Tuning a minibinder against a Thermoprotei conjugal transfer protein

The target is a conjugal transfer protein from Thermoprotei, or possibly one domain of it. The site combines an aromatic loop, a polar patch of threonines and arginine, and a stretch of mostly aliphatic side chains.

Target sequence: MARVDRVYQLIKLLLYVAKEEGVEVTATKLQKIFFLLEKEGGVDLGLKFTPWFFGPYSSLLQDYIDKLIEKGDVNVEEQEVKDVLSNQVVGYKRVYVLSSDFNASQDDKSIEEFFRKWVRTSRSEILNYVYRKYPEYAKYSLIRDKILGALNE

The starting minibinder, 71 residues long: MDEEFRRNQNGLLKSKGGDPAAAARVIAEFIREMREDFGEEALSNEEIRRQLSEYPDYLTEELIEEVIKLL

The two are predicted to dock like this:
């Protein structure tokens, strides 16, 4: 299978797994889970992750997700984040949602389980794991001290 | 440093047709996610401008201002 088609397939698999688990995938989770897939999941996609302002980042992966959105295979749902007390909008999140039928291949069962583990993991816990295990990828991070300077509890 | 970092930043800009505002939307999206997790004070507009300005070889003032406008 061509590497480009494989990346598209695996993005769709991640979003499929997230839907099954009832959890959201945003830009940060997409990038970090695919970073972990290449580092720990035994899959080489040629995404060329490098240190960036929020840890490891791949502009190639960004281009792949952008193209899936352009093609209509993935939709972006913008969700208001509201303060519980005032009910005022205090922010927005963009959630990637698979917008076409998708059937996971039996050949991808191990990757599917890898995605299930990490999609269940919160965004901040993923960042903590990544920064602690791969500190060279955190060297330009604007939040490095927040993650690595936190007291153990 | 930083040839792969520069490649990533240039790749993002290229994927947006050389449009700083479109590239800034991606960067701002990540900042907003981190504000949800770590608080706005650690990532205030002043702090973002200060830290991003430390990379003038990679980030133009125009791009940084476009990011700030979106926050």
């Amino acid at each position: 299978m061509a590497r480009v088609d494989r990346v598209y397939q695996l993005i769709k698999l991640l979003l499929y797994v997230a839907k099954e688990e009832g959890v959201e995938v945003t830009a940060t989770k997409l990038q970090k889970i695919f970073f972990l897939l290449e580092k720990e999941g035994g899959v080489d996609l040629g995404l060329k992750f490098t240190p960036w302002f929020f840890g490891p980042y791949s502009s190639l992966l960004q281009d792949y997700i952008d193209k899936l959105i352009e093609k209509g295979d993935v939709n972006v749902e913008e969700q208001e984040v509201k303060d519980v007390l005032s009910n005022q909008v205090v922010g927005y999140k963009r959630v990637y949602v698979l917008s076409s039928d998708f059937n996971a291949s039996q050949d991808d069962k191990s990757i599917e389980e890898f995605f299930r583990k990490w999609v269940r993991t919160s965004r901040s816990e993923i960042l903590n794991y990544v920064y602690r295990k791969y500190p060279e990828y955190a060297k330009y991070s604007l939040i490095r001290d927040k993650i690595l300077g936190a007291l153990n509890e | 440093m930083d040839e792969e970092f520069r490649r990533n930043q240039n790749g993002l800009l290229k994927s947006k047709g050389g449009d700083p505002a479109a590239a800034a939307r991606v960067i701002a999206e990540f900042i907003r996610e981190m504000r949800e997790d770590f608080g706005e004070e650690a990532l205030s507009n002043e702090e973002i401008r200060r830290q991003l300005s430390e990379y003038p070889d990679y980030l133009t003032e125009e791009l940084i201002e476009e990011v700030i406008k979106l926050l």

Nothing here is measured: both structures and outcomes are computed predictions. Each step makes one or more swaps in the parent sequence, meaning the best design so far.

Step 1 swaps binder Glu29 to Lys and Glu33 to Asp in helix 2, and loop residue Leu59 to Asn. On the target, Glu29 pairs with Arg94, Leu59 touches Phe53, and Glu33 pairs with Arg123 while hydrogen bonding to Thr26, Thr28 and the Ala27 backbone. The predicted binding verdict: much worsened. The binder can no longer be placed reliably. A lysine facing arginine and a shortened acid are both plausible causes.

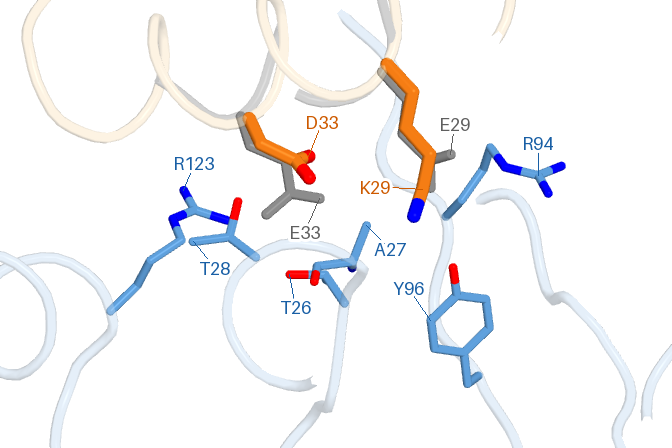
Glu33 to Asp and Glu29 to Lys overlaid on the parent pose, with old side chains gray, new ones orange, and target residues including Thr28, Arg94 and Arg123 blue. Here and below, any dashes link polar atoms that lie close in one sampled model; the text counts only contacts that most of the models share.

Step 2 swaps Asp2 to Met in the binder's opening loop, with Glu4 to Tyr and Asn8 to Trp in helix 1. Asp2 hydrogen bonds to target Tyr140, Glu4 touches Thr50, and Asn8 bonds to Thr50, Ser59 and the Tyr57 backbone. Here's the takeaway: predicted binding deteriorates sharply. No dependable pose emerges, perhaps because bulky groups replace polar contacts.

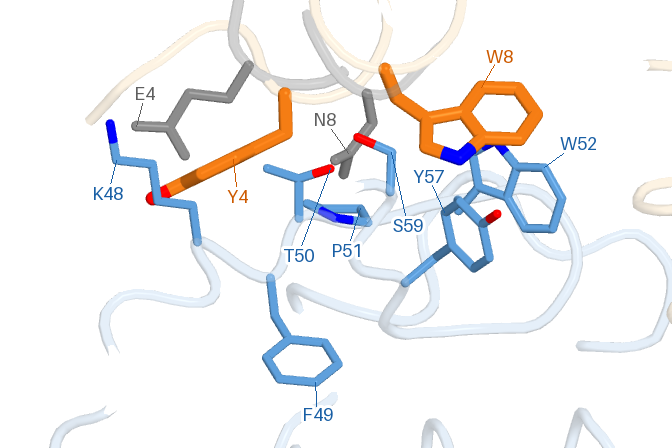
Asn8 to Trp and Glu4 to Tyr overlaid on the parent pose, near target Thr50, Tyr57 and Ser59.

Step 3 swaps only binder Glu33 to Leu, replacing the acid held by the target's threonines and Arg123. Should this swap be made, recognition is expected to deteriorate. Leucine touches target Thr26 and Lys93, but its side chain offers neither hydrogen bonds nor charge, which likely explains the loss.

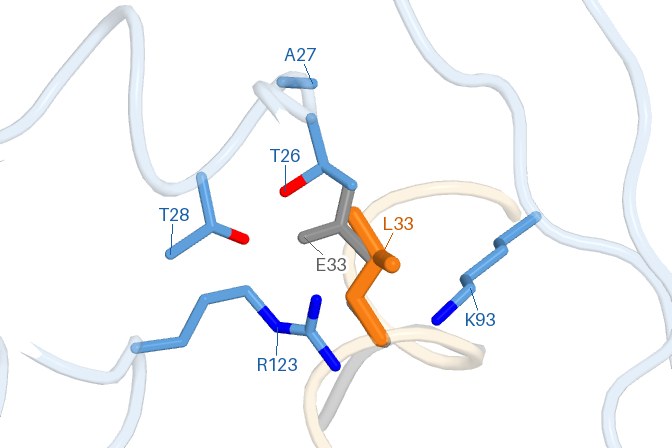
Glu33 to Leu beside target Thr26, Thr28, Lys93 and Arg123.

Step 4 swaps binder Asn8 to Gly and Glu33 to Gln, residues that hydrogen bond around target Thr50 and Thr28 respectively. What this produces in the model is far weaker binding, with no trustworthy placement. Glutamine keeps the length but drops the charge, and glycine can loosen a helix, so either may contribute.

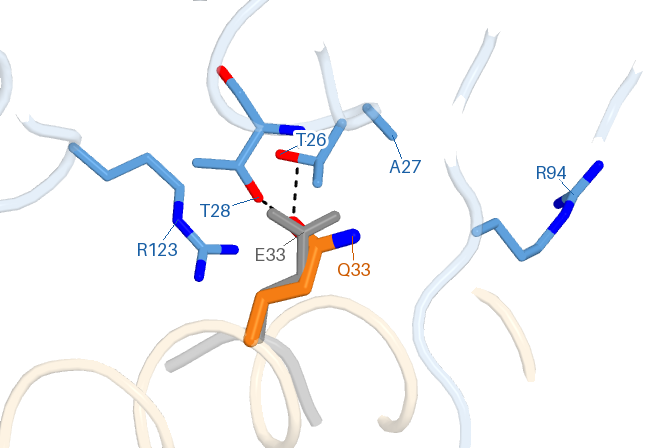
Glu33 to Gln beside target Thr26, Thr28 and Arg123.

Step 5 swaps binder Phe5 to His, Asn8 to Asp and Glu33 to Lys. Phe5, in helix 1, rests against target Trp52, Phe53 and Tyr140, while the others make the polar contacts above. Evaluated computationally, the set hurts binding badly and leaves the pose uncertain. Lysine near target Arg123 is one suspect, and a less hydrophobic ring is another.

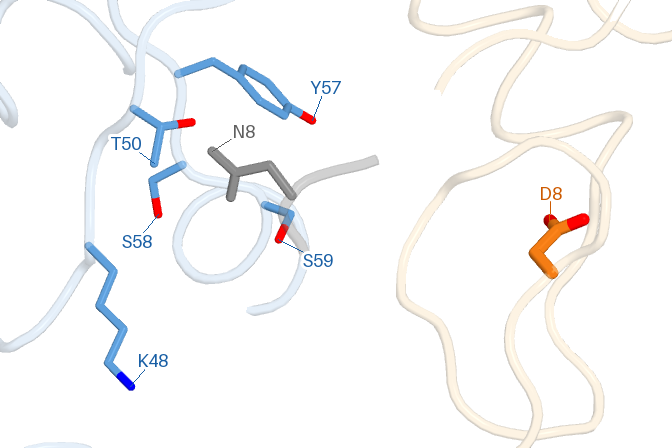
Asn8 to Asp overlaid on the parent pose, near target Thr50, Tyr57 and Ser59.

Step 6 swaps the binder's loop residues Met1 to Trp and Leu43 to Ser, plus Phe30 to Trp in helix 2. Met1 touches target Tyr140, Leu43 touches Ile143, and Phe30 nestles among residues including Thr28, Trp52, Phe54 and Tyr57. The modelled binding verdict: much worsened. Trp1 shifts to target Pro51, Glu136 and Lys139, Ser43 makes no lasting contact, and Trp30 keeps most neighbours. Binder Glu33 loses some hydrogen bonding, possibly through crowding by the larger ring.

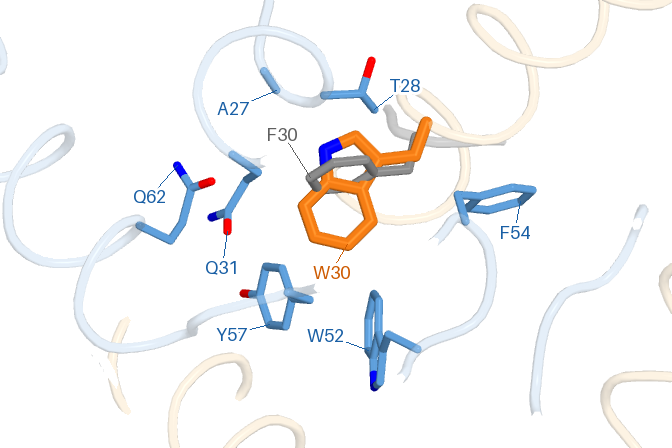
Phe30 to Trp among target Thr28, Trp52, Phe54 and Tyr57.

Step 7 swaps binder Leu12 to Phe in helix 1 and Arg32 to Ala in helix 2. Leu12 only grazes target Tyr57, Ser59 and Gln62, and Arg32 brushes Tyr92. The takeaway is that predicted binding improves, and this becomes the parent sequence. Phe12 lies against target Trp52 and Tyr57, and Ala32 against Gly91 and Tyr92. Added aromatic packing is a likely reason, though the swaps are not separated.

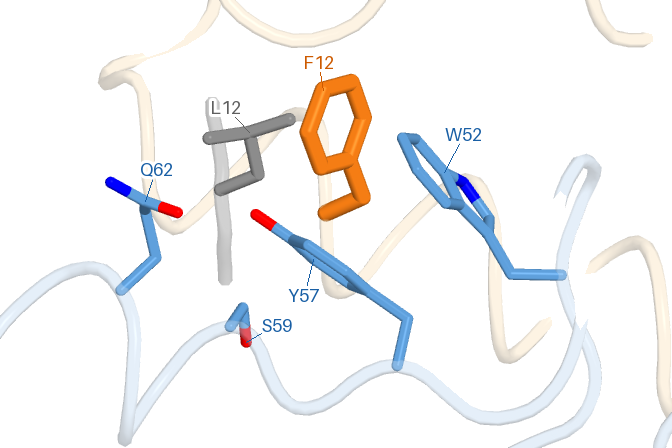
Leu12 to Phe near target Trp52, Tyr57, Ser59 and Gln62.

Step 8 swaps binder Leu52 to Phe in helix 3, where leucine touches target Phe53 and Leu142. With this swap, recognition is expected to continue about unaltered, so the parent sequence stays. The ring keeps only the Leu142 contact, suggesting that extra size buys little in this setting.

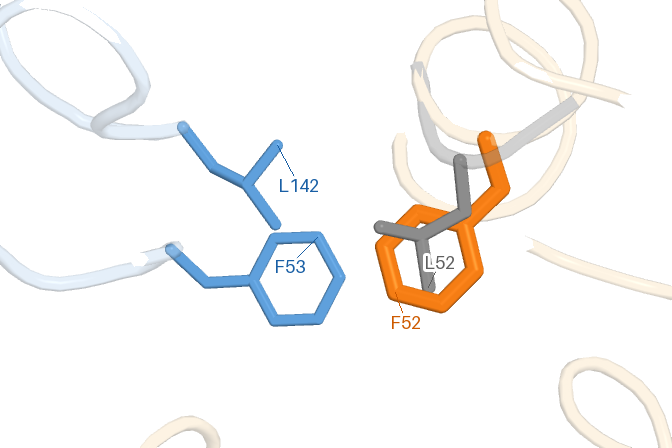
Leu52 to Phe beside target Phe53 and Leu142.

Step 9 swaps binder Ile31 to Ala, at a helix 2 position resting on target Phe54. What it produces is tighter predicted binding, and it is carried forward. Alanine hardly reaches Phe54, but binder Gln9, Val26 and Phe30 gain contacts with target Phe53, Trp52 and Gln31 respectively. A small, helix-friendly residue may let its neighbours settle closer.

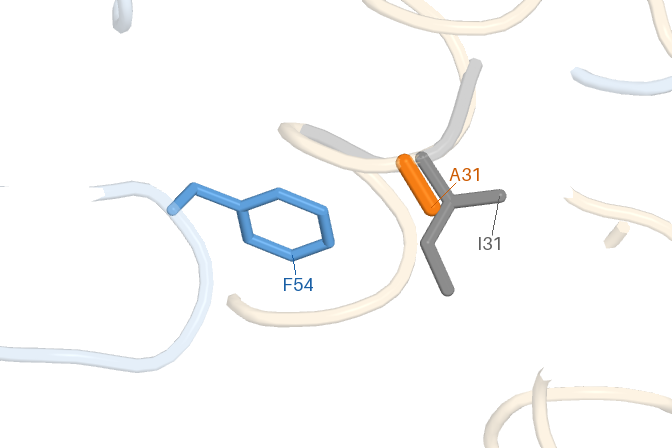
Ile31 to Ala beside target Phe54.

Step 10 swaps binder Phe5 to Met, Glu33 to Phe and Leu43 to Ile. On the target, Phe5 now touches Phe53 and Tyr140, Glu33 holds the polar patch, and Leu43 touches Phe54 and Leu142. When evaluated, the trio hurts predicted binding severely. Met5 and Ile43 keep those partners, while Phe33 merely leans on target Thr26 and Arg123, so the lost polar network is the likeliest cause.

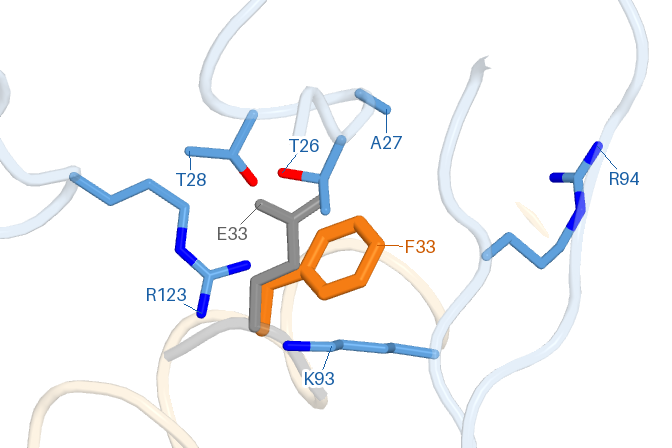
Glu33 to Phe near target Thr26, Thr28 and Arg123.

Step 11 pairs the same Glu33 to Phe swap with Gln51 to Leu in binder helix 3. Gln51 touches target Leu142 and hydrogen bonds to its backbone. The computed binding verdict: much worsened. Leu51 keeps the packing without the bond, and Phe33 contacts target Thr26, Thr28, Lys93 and Arg123. Covering this polar patch is apparently no substitute for bonding to it.

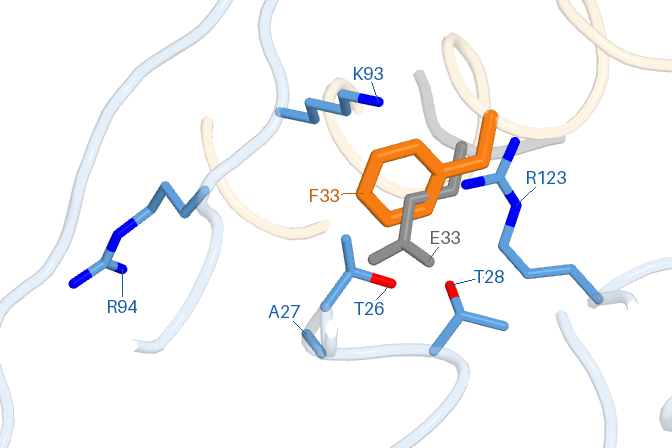
Glu33 to Phe among target Thr26, Thr28, Lys93 and Arg123.

Step 12 swaps binder Phe38 to Thr and Gln51 to Lys. Phe38, in helix 2, lies across target Ser124, Ile143, Ile147 and Ala150, while Gln51 meets Leu142. Here's the takeaway: modelled binding deteriorates. Lys51 preserves the glutamine's contacts, but Thr38 touches only target Lys146. It is probably too small and polar to cover that hydrophobic surface.

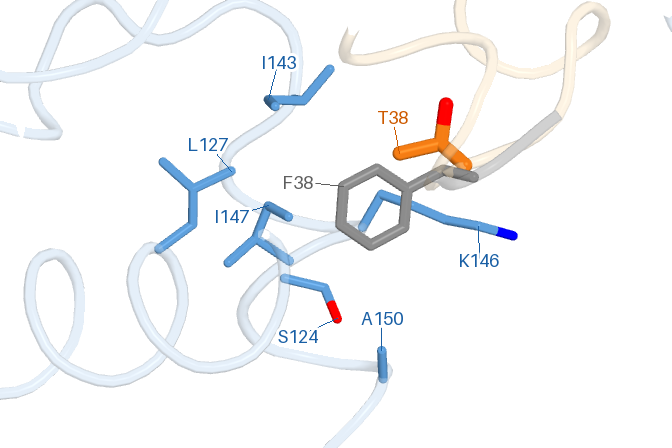
Phe38 to Thr near target Ile143, Lys146, Ile147 and Ala150.

Step 13 swaps binder Gln9 to Leu in helix 1, Ala32 back to Arg, and Leu52 to Phe. On the target, Gln9 touches Phe53, Ala32 touches Gly91 and Tyr92, and Leu52 touches Phe53 and Leu142. Should these be made, recognition is predicted to improve, and all three enter the parent sequence. Leu9 and Phe52 keep the same partners, Arg32 hydrogen bonds to the target's Tyr92 backbone, and binder Phe5 regains target Trp52. A more hydrophobic surround for Phe53 may help, but no single swap can take the credit.

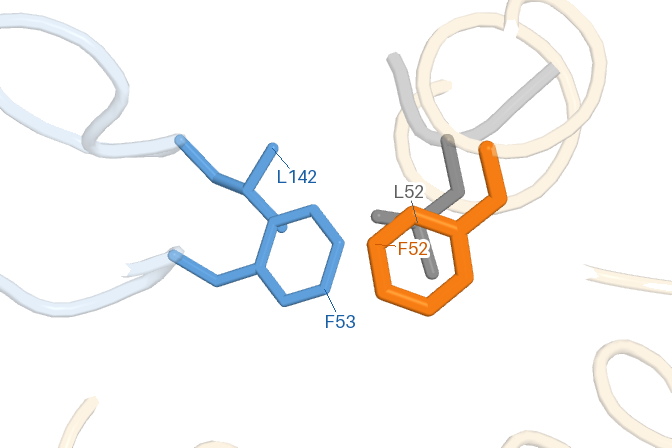
Leu52 to Phe with target Phe53 and Leu142.

Step 14 swaps binder Asn8 to Gln, along with Ile27 to Leu and Phe30 to Gln in helix 2. Asn8 meets target Thr50 and the Pro51 backbone, Ile27 touches Trp52, and Phe30 sits between Thr28 and the aromatic loop. What this produces is essentially unaltered predicted binding, and the parent sequence stays. Leu27 makes little contact, but Gln8 gains a hydrogen bond to target Thr50 and Gln30 bonds to Trp52, perhaps offsetting the lost packing.

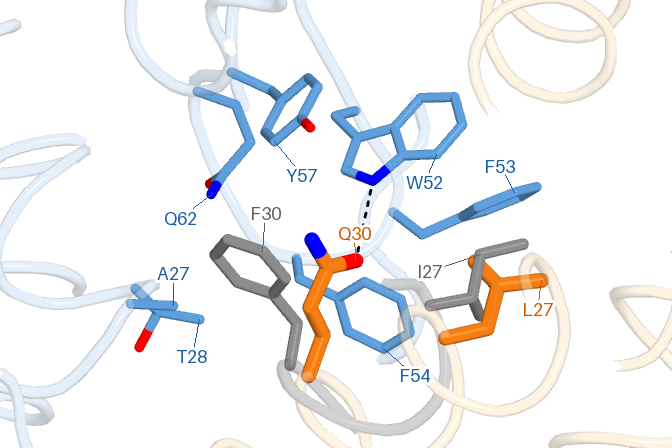
Phe30 to Gln and Ile27 to Leu near target Trp52, Phe54 and Tyr57.

Step 15 swaps binder Gly11 to Ala in helix 1 and Arg25 to Glu in helix 2. Neither old residue consistently touches the target. Evaluated in the model, the pair neither helps nor hurts binding and is not kept. The new residues also stay clear of the target, which probably explains it.

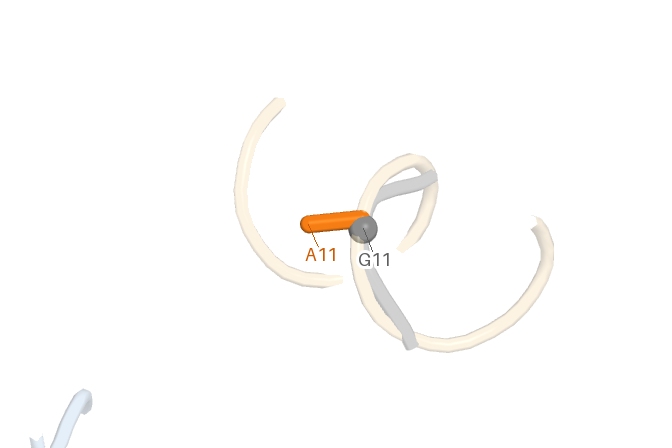
Gly11 to Ala, with no target residue near enough to draw.

Step 16 swaps binder Phe5 to Ile, Ile27 to Leu and Tyr58 to Phe. Phe5 touches target Trp52, Phe53 and Tyr140, Ile27 touches Trp52, and Tyr58 sits in a loop off the interface. The predicted binding verdict: worsened. All three positions keep their contact patterns, so those offer no clear explanation, although binder Phe12 does lose target Tyr57.

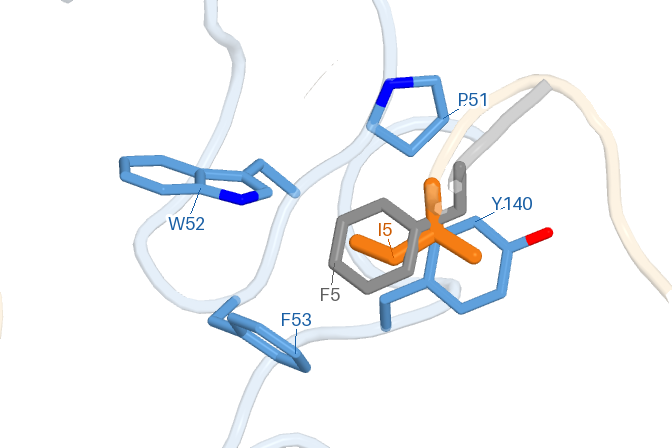
Phe5 to Ile near target Trp52, Phe53 and Tyr140, with the old binder overlaid on the new pose.

Step 17 swaps binder Phe12 to Ile and Arg25 to Glu. Phe12 rests on target Trp52 and Tyr57, while Arg25 has no regular partner there. The takeaway: computed binding deteriorates sharply. Ile12 still touches both rings and Glu25 stays off the target. Since Glu25 is tolerated alongside Ala11 in step 15, suspicion falls on losing the ring in this particular setting, though the contacts don't show why.

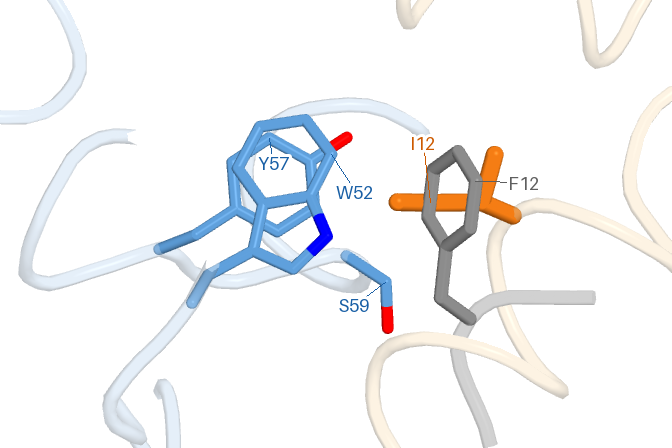
Phe12 to Ile beside target Trp52, Tyr57 and Ser59.

Step 18 swaps binder Phe5 to Ile, Phe12 to Ile and Phe30 to Gln, all rings that touch target Trp52 and its aromatic neighbours. Should these be made, recognition is expected to continue roughly unaltered, and the parent sequence stays. Both isoleucines keep their partners, while Gln30 hydrogen bonds to target Trp52 and touches Thr28 and Phe54. Given steps 16 and 17, the cost of isoleucine seems to depend on its surroundings, with Gln30 possibly compensating.

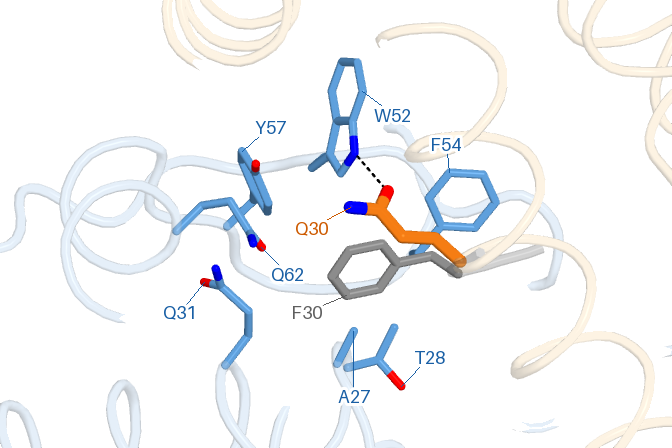
Phe30 to Gln among target Thr28, Trp52, Phe54 and Tyr57.

The best design overall comes from step 13. Relative to the start it carries Gln9 to Leu, Leu12 to Phe, Ile31 to Ala and Leu52 to Phe, with Arg32 restored. It is predicted to bind far better, with a confidently modelled interface.

Final sequence: MDEEFRRNLNGFLKSKGGDPAAAARVIAEFAREMREDFGEEALSNEEIRRQFSEYPDYLTEELIEEVIKLL

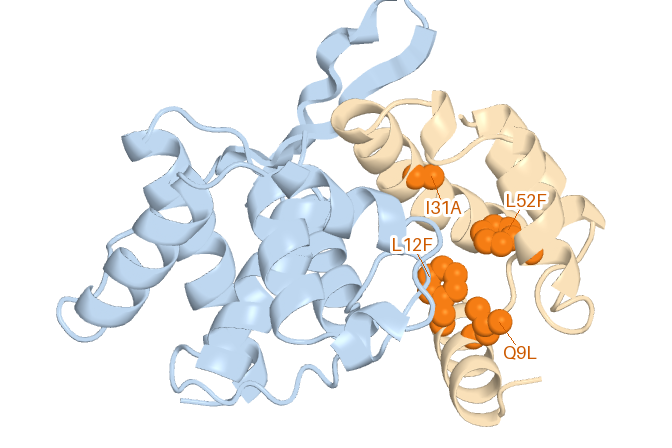
The final complex, with the target pale blue, the binder pale orange and side chains that differ from the start as orange spheres.

So what does this target want? The predictions most consistently favor glutamate at binder position 33, bonding to target Thr26, Ala27 and Thr28 and pairing with Arg123. Every variant replacing it fares worse, though only leucine is tried alone. Around it, the best design keeps binder Glu29 against target Arg94, and binder Glu36 and Asp37 against Arg123.

At the target's aromatic loop, the predictions favor hydrophobic cover from binder Phe5, Leu9, Phe12, Ile27 and Phe30, with a small alanine at 31. Binder position 52 accepts leucine or phenylalanine, and position 30 tolerates a hydrogen-bonding glutamine in the combinations tried. Around target Leu142, Ile143 and Ile147, the favored design uses large hydrophobic residues: binder Met34, Phe38 and Leu43.

The predictions argue most clearly against removing the acid at binder position 33. On weaker evidence from combined swaps, they also discourage lysine facing the target's arginines, tryptophan at 8 or 30, small polar residues at 38 or 43, and isoleucine at 5 or 12 while Phe30 remains.